# Minibinder variants against a bacterial thioesterase-like protein

The binder covers a surface where an exposed β-strand runs beside a helix, with loops and short helical stretches at either end. That surface belongs to a bacterial fluoroacetyl-CoA-specific thioesterase-like domain-containing protein, and the sequence given here may be a single domain of it.

Target sequence: MKTESLMPGLTRTQTYETGERMRATQLQSDVFSTPAMIGLMEGTCVRLTEPFLDENEQTVGIHVDVYHTAATKIGQSVTITAELLEVKGNKIRYAVTAKNDSGTQIGHGTHWRAVINTKKFSKE

Starting minibinder, 67 residues: FSEAHLRYELLYDDNVDLDDIASFRFDDNSVTLSLGDASKIVSFTAPSGTVTLTKDDETVVLRWRYN

Here is the predicted structure of the unmutated complex.
Amino acid sequence: MKTESLMPGLTRTQTYETGERMRATQLQSDVFSTPAMIGLMEGTCVRLTEPFLDENEQTVGIHVDVYHTAATKIGQSVTITAELLEVKGNKIRYAVTAKNDSGTQIGHGTHWRAVINTKKFSKE
Amino acid sequence: FSEAHLRYELLYDDNVDLDDIASFRFDDNSVTLSLGDASKIVSFTAPSGTVTLTKDDETVVLRWRYN
């Protein structure tokens, strides 16, 4: 990984439309699920740091600590912001937040990913 | 709407090569834990739990709490 480029304060903000597959199946209908929100947060973290990884590297998630604090109706958009907080060896810590179309913050927390070498897996 | 707090962590011994861990991937309402070619799907249907994968004497444990 390009350690000089992986500096605290790097951010990525991305907006996602919520759809039927993101519905909470165990709750009232039309509610955006907690696992789906965390999945979008994870994807935003991956995309934030991917440009600064070496050609044969990727990241794997190793820790999540996230709160989902407000409802979003399926069909609305959510906007995820990921921020690089620190790099410790091959591990990266991120802050994540989510907002819905109403401007309400609907989630926040932290996420860790480990940088791994894909040569063990990607030899086809 | 009830607020939710999800925490998970991957636990592994010093002999585990992290390059063997393919991903945690949240796909809509579940997560897939992979170790080499072995995998399990975790659905967050209980307030807490663990999932263990073992391959070639490597062991990883996903521990989670959802409240």

All structures and outcomes here are computed predictions, not measurements.

At the start, the binder's first strand pairs with the target strand through backbone hydrogen bonds to target Ile62, Val64, Val66 and His68. Its second strand reaches the helix carrying target Pro35, Ile38 and Glu42. Each design is compared with the working design, the best one so far. Target residues are labelled as such; all others belong to the binder.

## Design 1

Phe24Lys/Phe26Tyr appears inconsequential for predicted binding and is not kept. In the second strand, Phe24 rests against target Gly61 and Ile62, whereas lysine hydrogen-bonds to the backbone of that glycine. Tyr26 covers the same helical patch as Phe26 but loses its backbone hydrogen bond to target Glu42. The retained ring and the new polar contact may offset the losses.

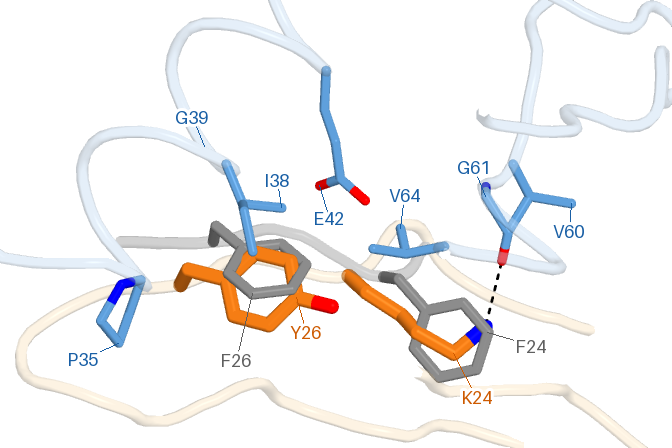
Phe24Lys/Phe26Tyr, with old side chains in gray, new ones in orange, and target residues including Pro35, Ile38, Glu42 and Gly61 in blue. Throughout, dashed lines are the polar contacts of just the one model drawn; a bond that most other predictions lack is treated as absent in the text.

## Design 2

Ile21Trp, in a loop at the rim of the binding region, has a neutral predicted influence on binding and is set aside. Isoleucine only grazes target Val60, Ile116 and Phe121, and tryptophan finds no lasting contact, so its extra bulk adds nothing to the interface.

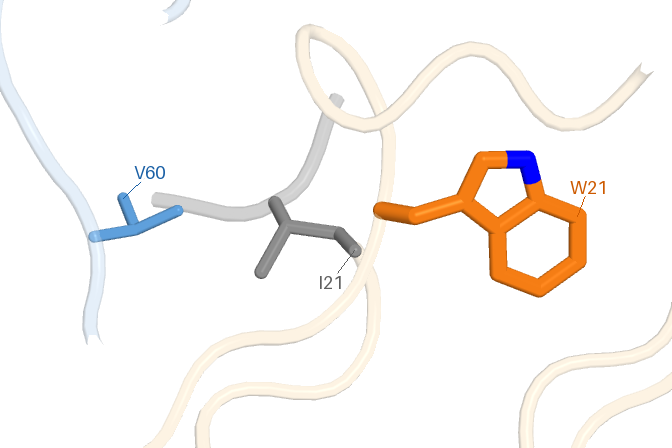
Ile21Trp near target Val60.

## Design 3

Predicted binding strength for the Asp28Glu variant seems level with the working design, which stays unchanged. Asp28, in a loop, lies against target Arg21 and shares a backbone hydrogen bond with target Ala36. The longer glutamate also reaches target Met22 but gives up that bond, plausibly an even trade.

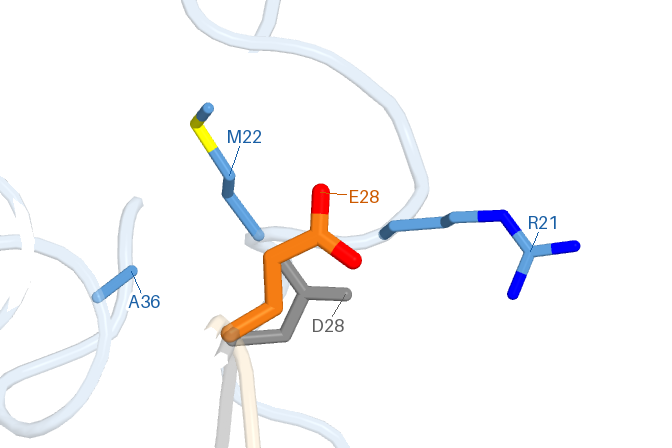
Asp28Glu with target Arg21, Met22 and Ala36.

## Design 4

Phe1Met/Asp19Ser appears to make no difference to modelled binding and is not adopted. The terminal Phe1 nestles among target Val31 and His68 through Ala71, while methionine keeps only target Ala70. Ser19 loses the loop aspartate's hydrogen bond to the backbone of target Asn117. Elsewhere, Tyr12 gains a hydrogen bond to target Lys91, which may partly compensate.

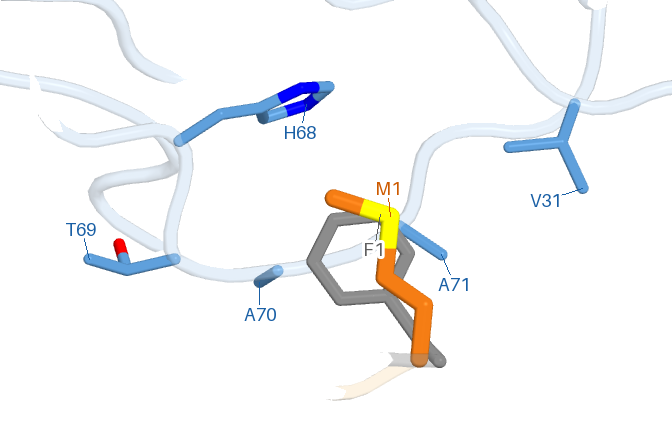
Phe1Met beside target Val31 and His68 through Ala71.

## Design 5

Tyr8Arg/Asp20Pro is predicted to disfavor binding and is dropped. Tyr8 sits in the paired strand against target Ile62, His63 and Val64, and loop residue Asp20 brushes target Lys120 and Phe121. The variant has no reliable placement, so any explanation is tentative: arginine brings charge to a partly nonpolar patch, and proline could distort the loop.

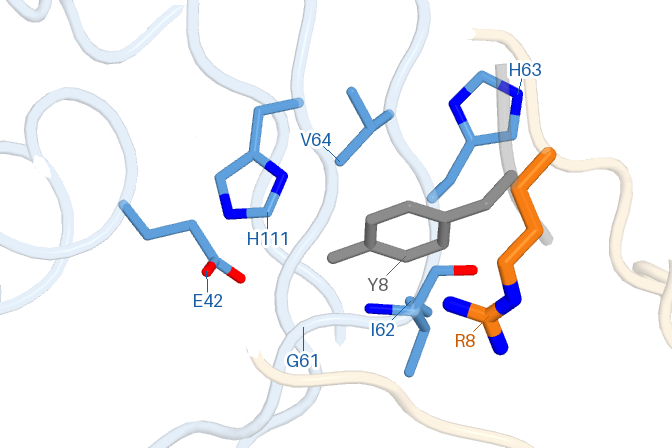
Tyr8Arg among target Glu42, Ile62, His63 and Val64.

## Design 6

Computed binding strength for Phe1Tyr/Ala4Met/Glu9Pro seems lower than for the working design, which stands. Before the swaps, Phe1 lies on the loop around target Ala70, Ala4 pairs with target His68, and Glu9 skims target Ile62 and His63. The new arrangement is uncertain. Proline lacks an amide hydrogen and suits strands poorly, making it a suspect, though its effect is not isolated.

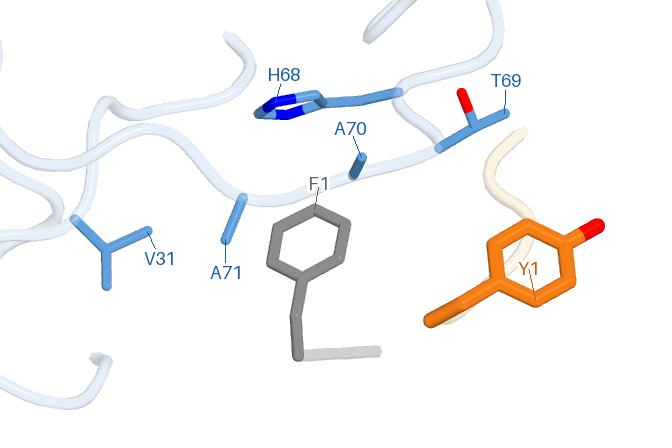
Phe1Tyr near target Val31 and His68 through Ala71, with the variant overlaid on the earlier pose.

## Design 7

Arg7Asn/Phe44Pro appears neutral for predicted binding and is not carried forward. In the first strand, Arg7 leans on target Asp65, whereas asparagine hydrogen-bonds to target His63 and the backbone of target Val64. Pro44 gives up the loop phenylalanine's contact with target Pro35, which may be dispensable or balanced by the new bonds.

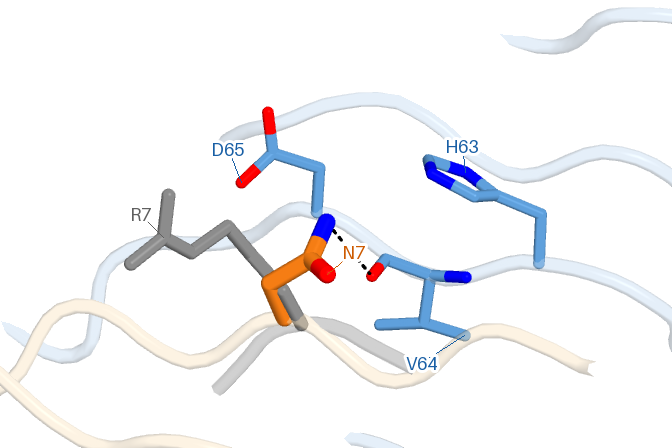
Arg7Asn with target His63, Val64 and Asp65.

## Design 8

Ile21Gly, at the edge of the binding region, is predicted to favor binding and enters the working design. Glycine has no stable contact where isoleucine had only glancing ones, while Glu9 now settles against target His63. The contacts explain little; glycine's backbone freedom may let the loop and neighboring strands sit more comfortably.

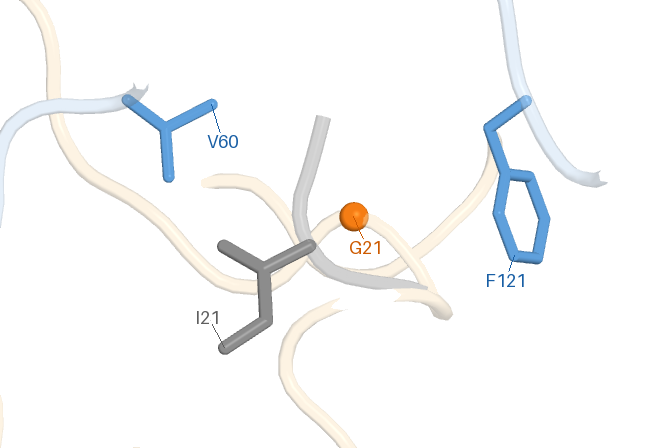
Ile21Gly near target Val60 and Phe121.

## Design 9

Predicted binding strength for His5Trp/Asp37Trp seems far lower than for the working design, so neither swap is kept. His5, in the first strand, rests on target Tyr67 and hydrogen-bonds to both it and target Asp65. Tryptophan retains only the packing, and the binder shifts, losing the backbone bond between Phe24 and target Gly61. Position 37 has no sustained target contact in either form, which points toward His5 without excluding an effect on the fold.

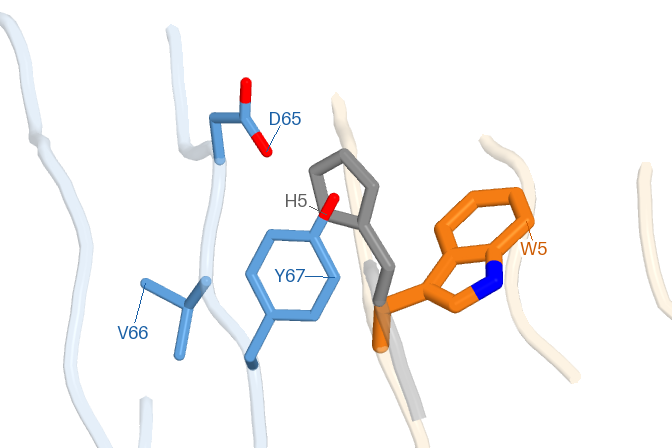
His5Trp beside target Asp65, Val66 and Tyr67.

## Design 10

Asp20Ile appears strongly detrimental to predicted binding and is rejected. Asp20 only brushes target Lys120, isoleucine holds no contact, and neighboring Asp19 stops packing against target Asn117. These small changes hardly explain so large a drop. Aspartate may support the loop's shape or supply useful negative charge near the lysine.

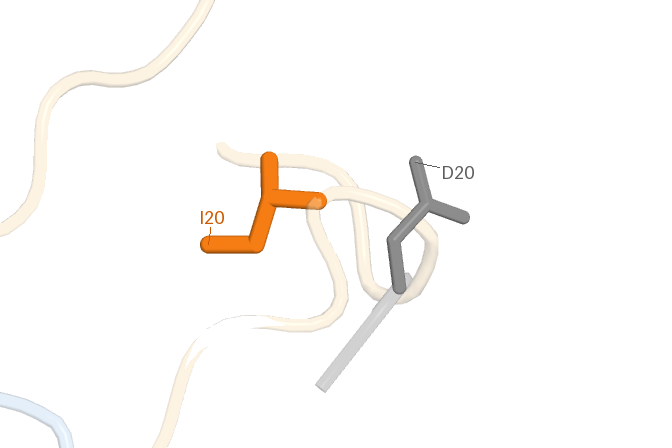
Asp20Ile, with the old binder overlaid on the new pose and no target residue close enough to draw.

## Design 11

Tyr8Gln/Ala22Leu/Phe26Val within the binding region is predicted to disfavor binding sharply and is discarded. In the working design, Tyr8 lies against target Val64, loop residue Ala22 grazes target Val60, and Phe26 covers target Pro35, Ile38 and Glu42. The variant cannot be placed with confidence. Valine may be too short for that helical patch, but the other swaps could contribute.

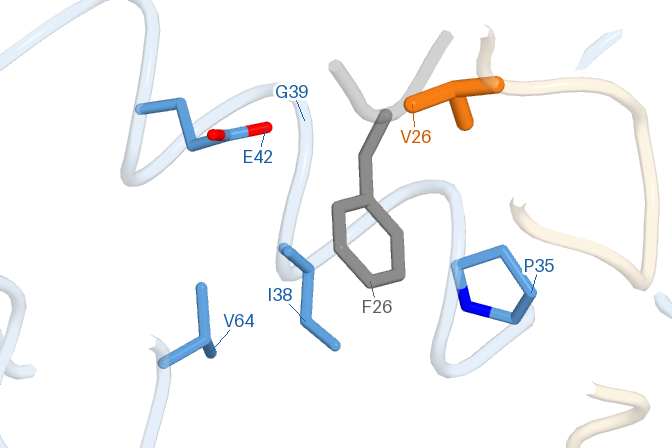
Phe26Val with target Pro35, Ile38, Gly39, Glu42 and Val64.

## Design 12

Modelled binding strength for Glu3Asp/Phe26Asp seems far below that of the working design, which is retained. Glu3, in the opening loop, touches target Thr69, and Phe26 covers the target helix; the variant's own contacts are uncertain. Aspartate at 26 would remove the ring and put negative charge near target Glu42, a likely penalty that cannot be separated from Glu3Asp.

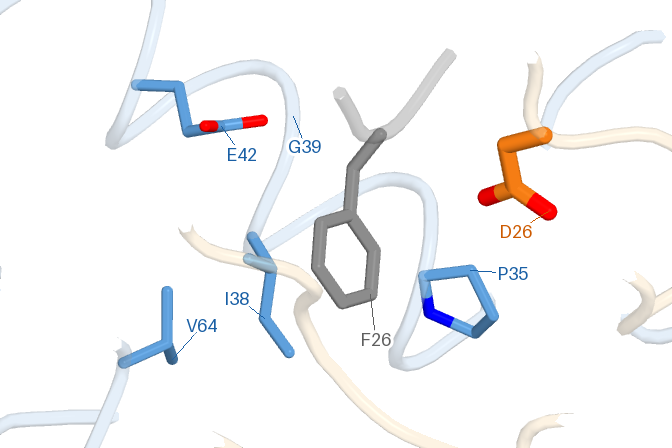
Phe26Asp near target Pro35, Ile38 and Glu42, with the variant overlaid on the earlier pose.

## Design 13

Ser2Leu/Glu9Gln/Asp20His appears detrimental to computed binding and is not kept. Leu2 loses serine's faint touch on target His68, and Gln9 loses glutamate's packing against target His63. His20 now hydrogen-bonds to the backbone of target Ile62, while Leu10 loses its pairing with that residue and Asp17 its salt bridge to target Lys120. The loop may be rearranging at the expense of the paired strand.

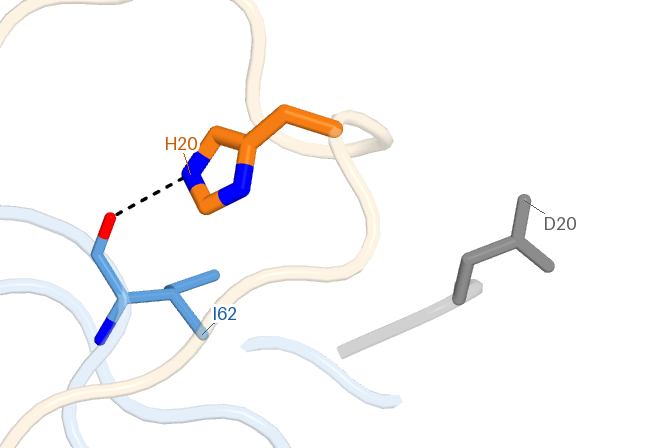
Asp20His beside target Ile62, with the old binder overlaid on the new pose.

## Design 14

His5Phe within the paired strand is predicted to disfavor binding heavily, so histidine stays. Phenylalanine still lies on target Tyr67 but cannot hydrogen-bond to it or to target Asp65. The salt bridge from Asp17 to target Lys120 also disappears. Consistent with Design 9, this single swap suggests that the site needs histidine's polar nitrogens and that a ring alone is insufficient.

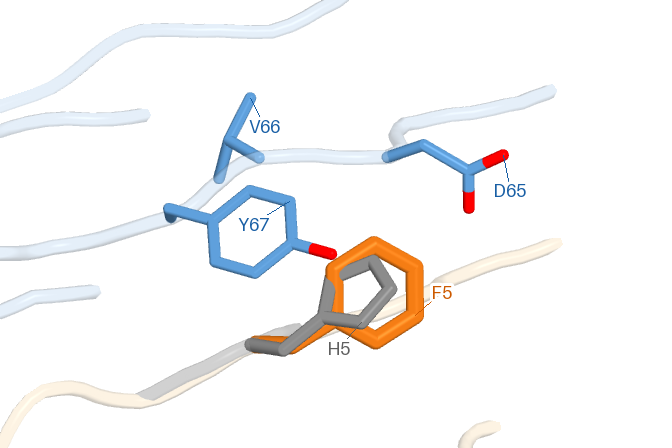
His5Phe beside target Asp65, Val66 and Tyr67.

## Design 15

Predicted binding strength for Leu6Ile/Arg25Ser/Asn29Asp seems on a par with the working design, and the swaps are left out. Ile6 preserves the strand pairing with target Val66 and adds contact with target Ile38 and Tyr67. Position 25 remains marginal beside target Glu42. Asp29 loses the loop asparagine's hydrogen bonds to target Arg21, Arg23 and Ser33, perhaps cancelling the added packing.

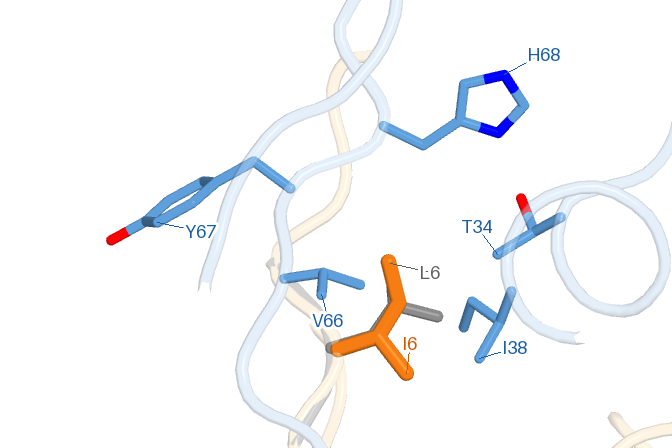
Leu6Ile among target Thr34, Ile38, Val66, Tyr67 and His68.

## Design 16

Phe1Trp/Asp28Glu appears beneficial to predicted binding, and both swaps join Gly21 in the working design. Tryptophan covers target His68 through Ala71, as phenylalanine does. Glu28 keeps the salt bridge to target Arg21 and the backbone bond to target Ala36, adding packing against target Met22 and Ala36 and a backbone hydrogen bond to target Ser33. Its reach may help, but Asp28Glu alone is neutral in Design 3, before Gly21, so neither swap earns sole credit.

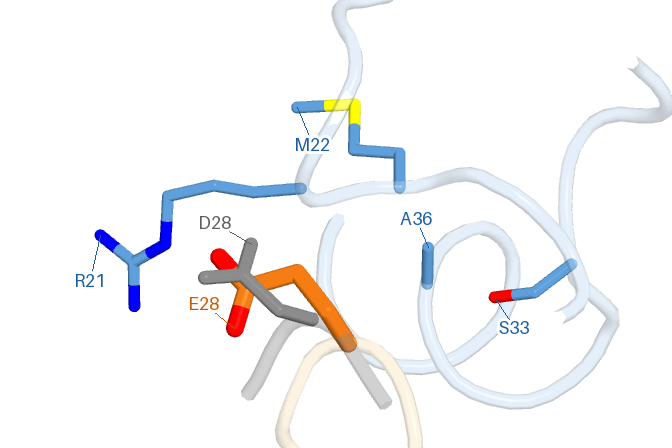
Asp28Glu with target Arg21, Met22, Ser33 and Ala36.

## Design 17

Glu3Asp/Phe24Asp/Arg25Met within the binding region is expected to disfavor binding greatly and is dropped. Phe24 pairs with target Gly61 and spreads along the strand to target Val64, while Glu3 touches target Thr69 and Arg25 skims target Glu42. No dependable pose emerges for the variant. Since lysine at 24 is tolerated in Design 1, an acid near target Glu42 may matter more than losing the ring, though the other swaps remain possible causes.

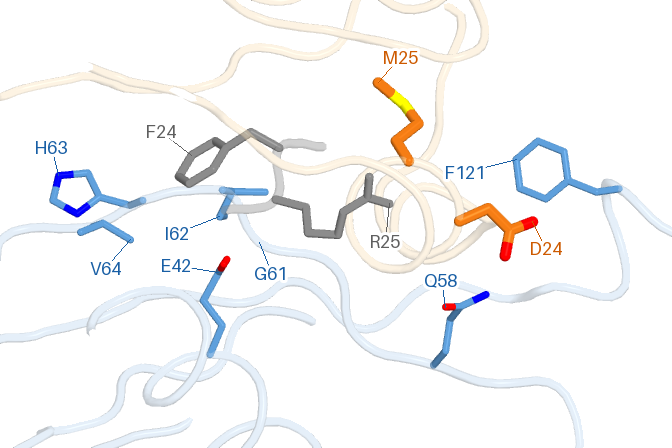
Phe24Asp/Arg25Met near target Glu42 and Gly61 through Val64, with the variant overlaid on the earlier pose.

## Design 18

Computed binding strength for Asp19Lys/Phe24Tyr seems much lower than for the working design, which stands. Lys19 loses the hydrogen bond to target Asn117 and brings positive charge to a loop facing target Lys120. Tyr24 hydrogen-bonds to target Glu42 but gives up the backbone pairing with target Gly61 and most of the strand packing. Glu28 also loses its salt bridge to target Arg21. Either swap could be responsible.

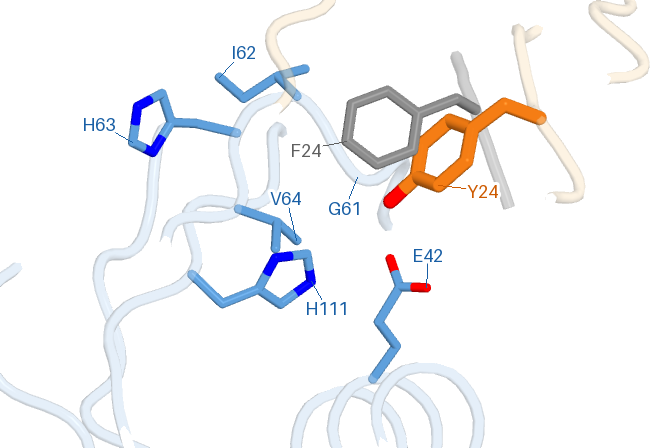
Phe24Tyr among target Glu42, Gly61 through Val64, and His111.

## Design 19

Trp1Phe/Tyr8Leu/Phe44Leu appears beneficial to modelled binding and is carried forward. The restored Phe1 reaches target Val31 as well as target His68 through Ala71. Leu8 keeps tyrosine's backbone pairing with target Val64, while Leu44 relinquishes contacts with target Gln26 and Pro35. The contacts do not readily explain the gain, and no single swap can claim it.

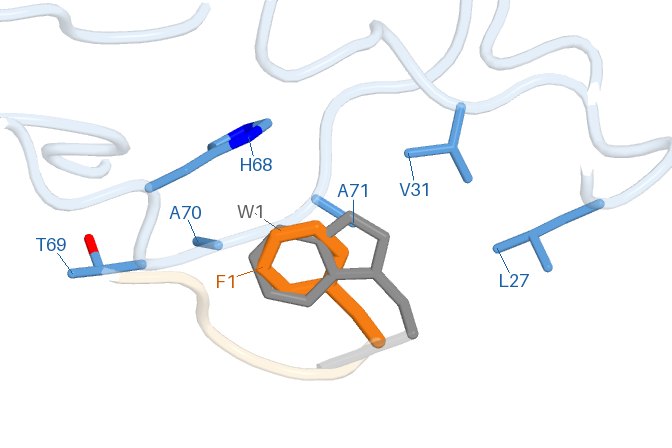
Trp1Phe with target Leu27, Val31 and His68 through Ala71.

## The best design

Design 19 ranks highest, with predicted binding far better than the start. Its net swaps are Tyr8Leu/Ile21Gly/Asp28Glu/Phe44Leu, and its interface is modelled with confidence.

Final sequence: FSEAHLRLELLYDDNVDLDDGASFRFDENSVTLSLGDASKIVSLTAPSGTVTLTKDDETVVLRWRYN

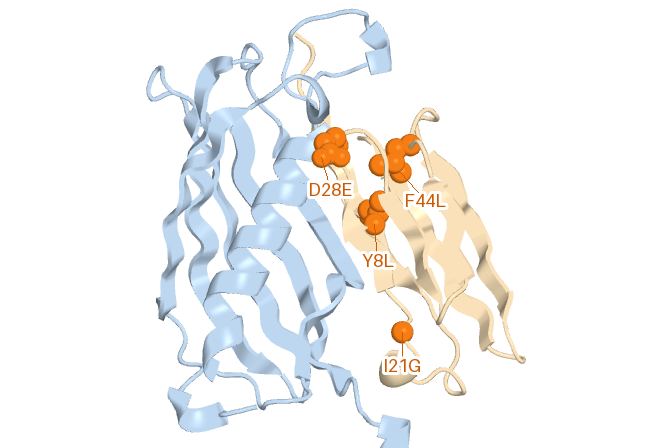
The final complex, with the target in pale blue, the binder in pale orange, and side chains that differ from the start as orange spheres.

## What this target wants

The predictions favor a binder that extends the target's sheet, with positions 4, 6, 8 and 10 pairing with target His68, Val66, Val64 and Ile62, and position 24 with target Gly61. Along this strand, the clearest side-chain preference is His5, which hydrogen-bonds to target Asp65. Leucine or tyrosine suits position 8, whereas designs with arginine or glutamine there, or proline at 9, fare poorly alongside other swaps.

In the second strand, the predictions favor Phe24 along the target strand and an aromatic ring at 26 over target Pro35 and Ile38. Acids at either position, valine at 26 and tyrosine at 24 are best avoided, although that evidence also comes from combined swaps.

Around the rim, the favored designs place an aromatic residue at 1 against target His68 through Ala71, glutamate at 28 beside target Arg21 and Met22, and glycine at 21. They also keep Asp17, Asp19 and Asp20 in the loop facing target Asn117 and Lys120. Serine at 19 is tolerated in one combination, but every design that replaces Asp20 is predicted to bind less well, even though that residue scarcely meets the target.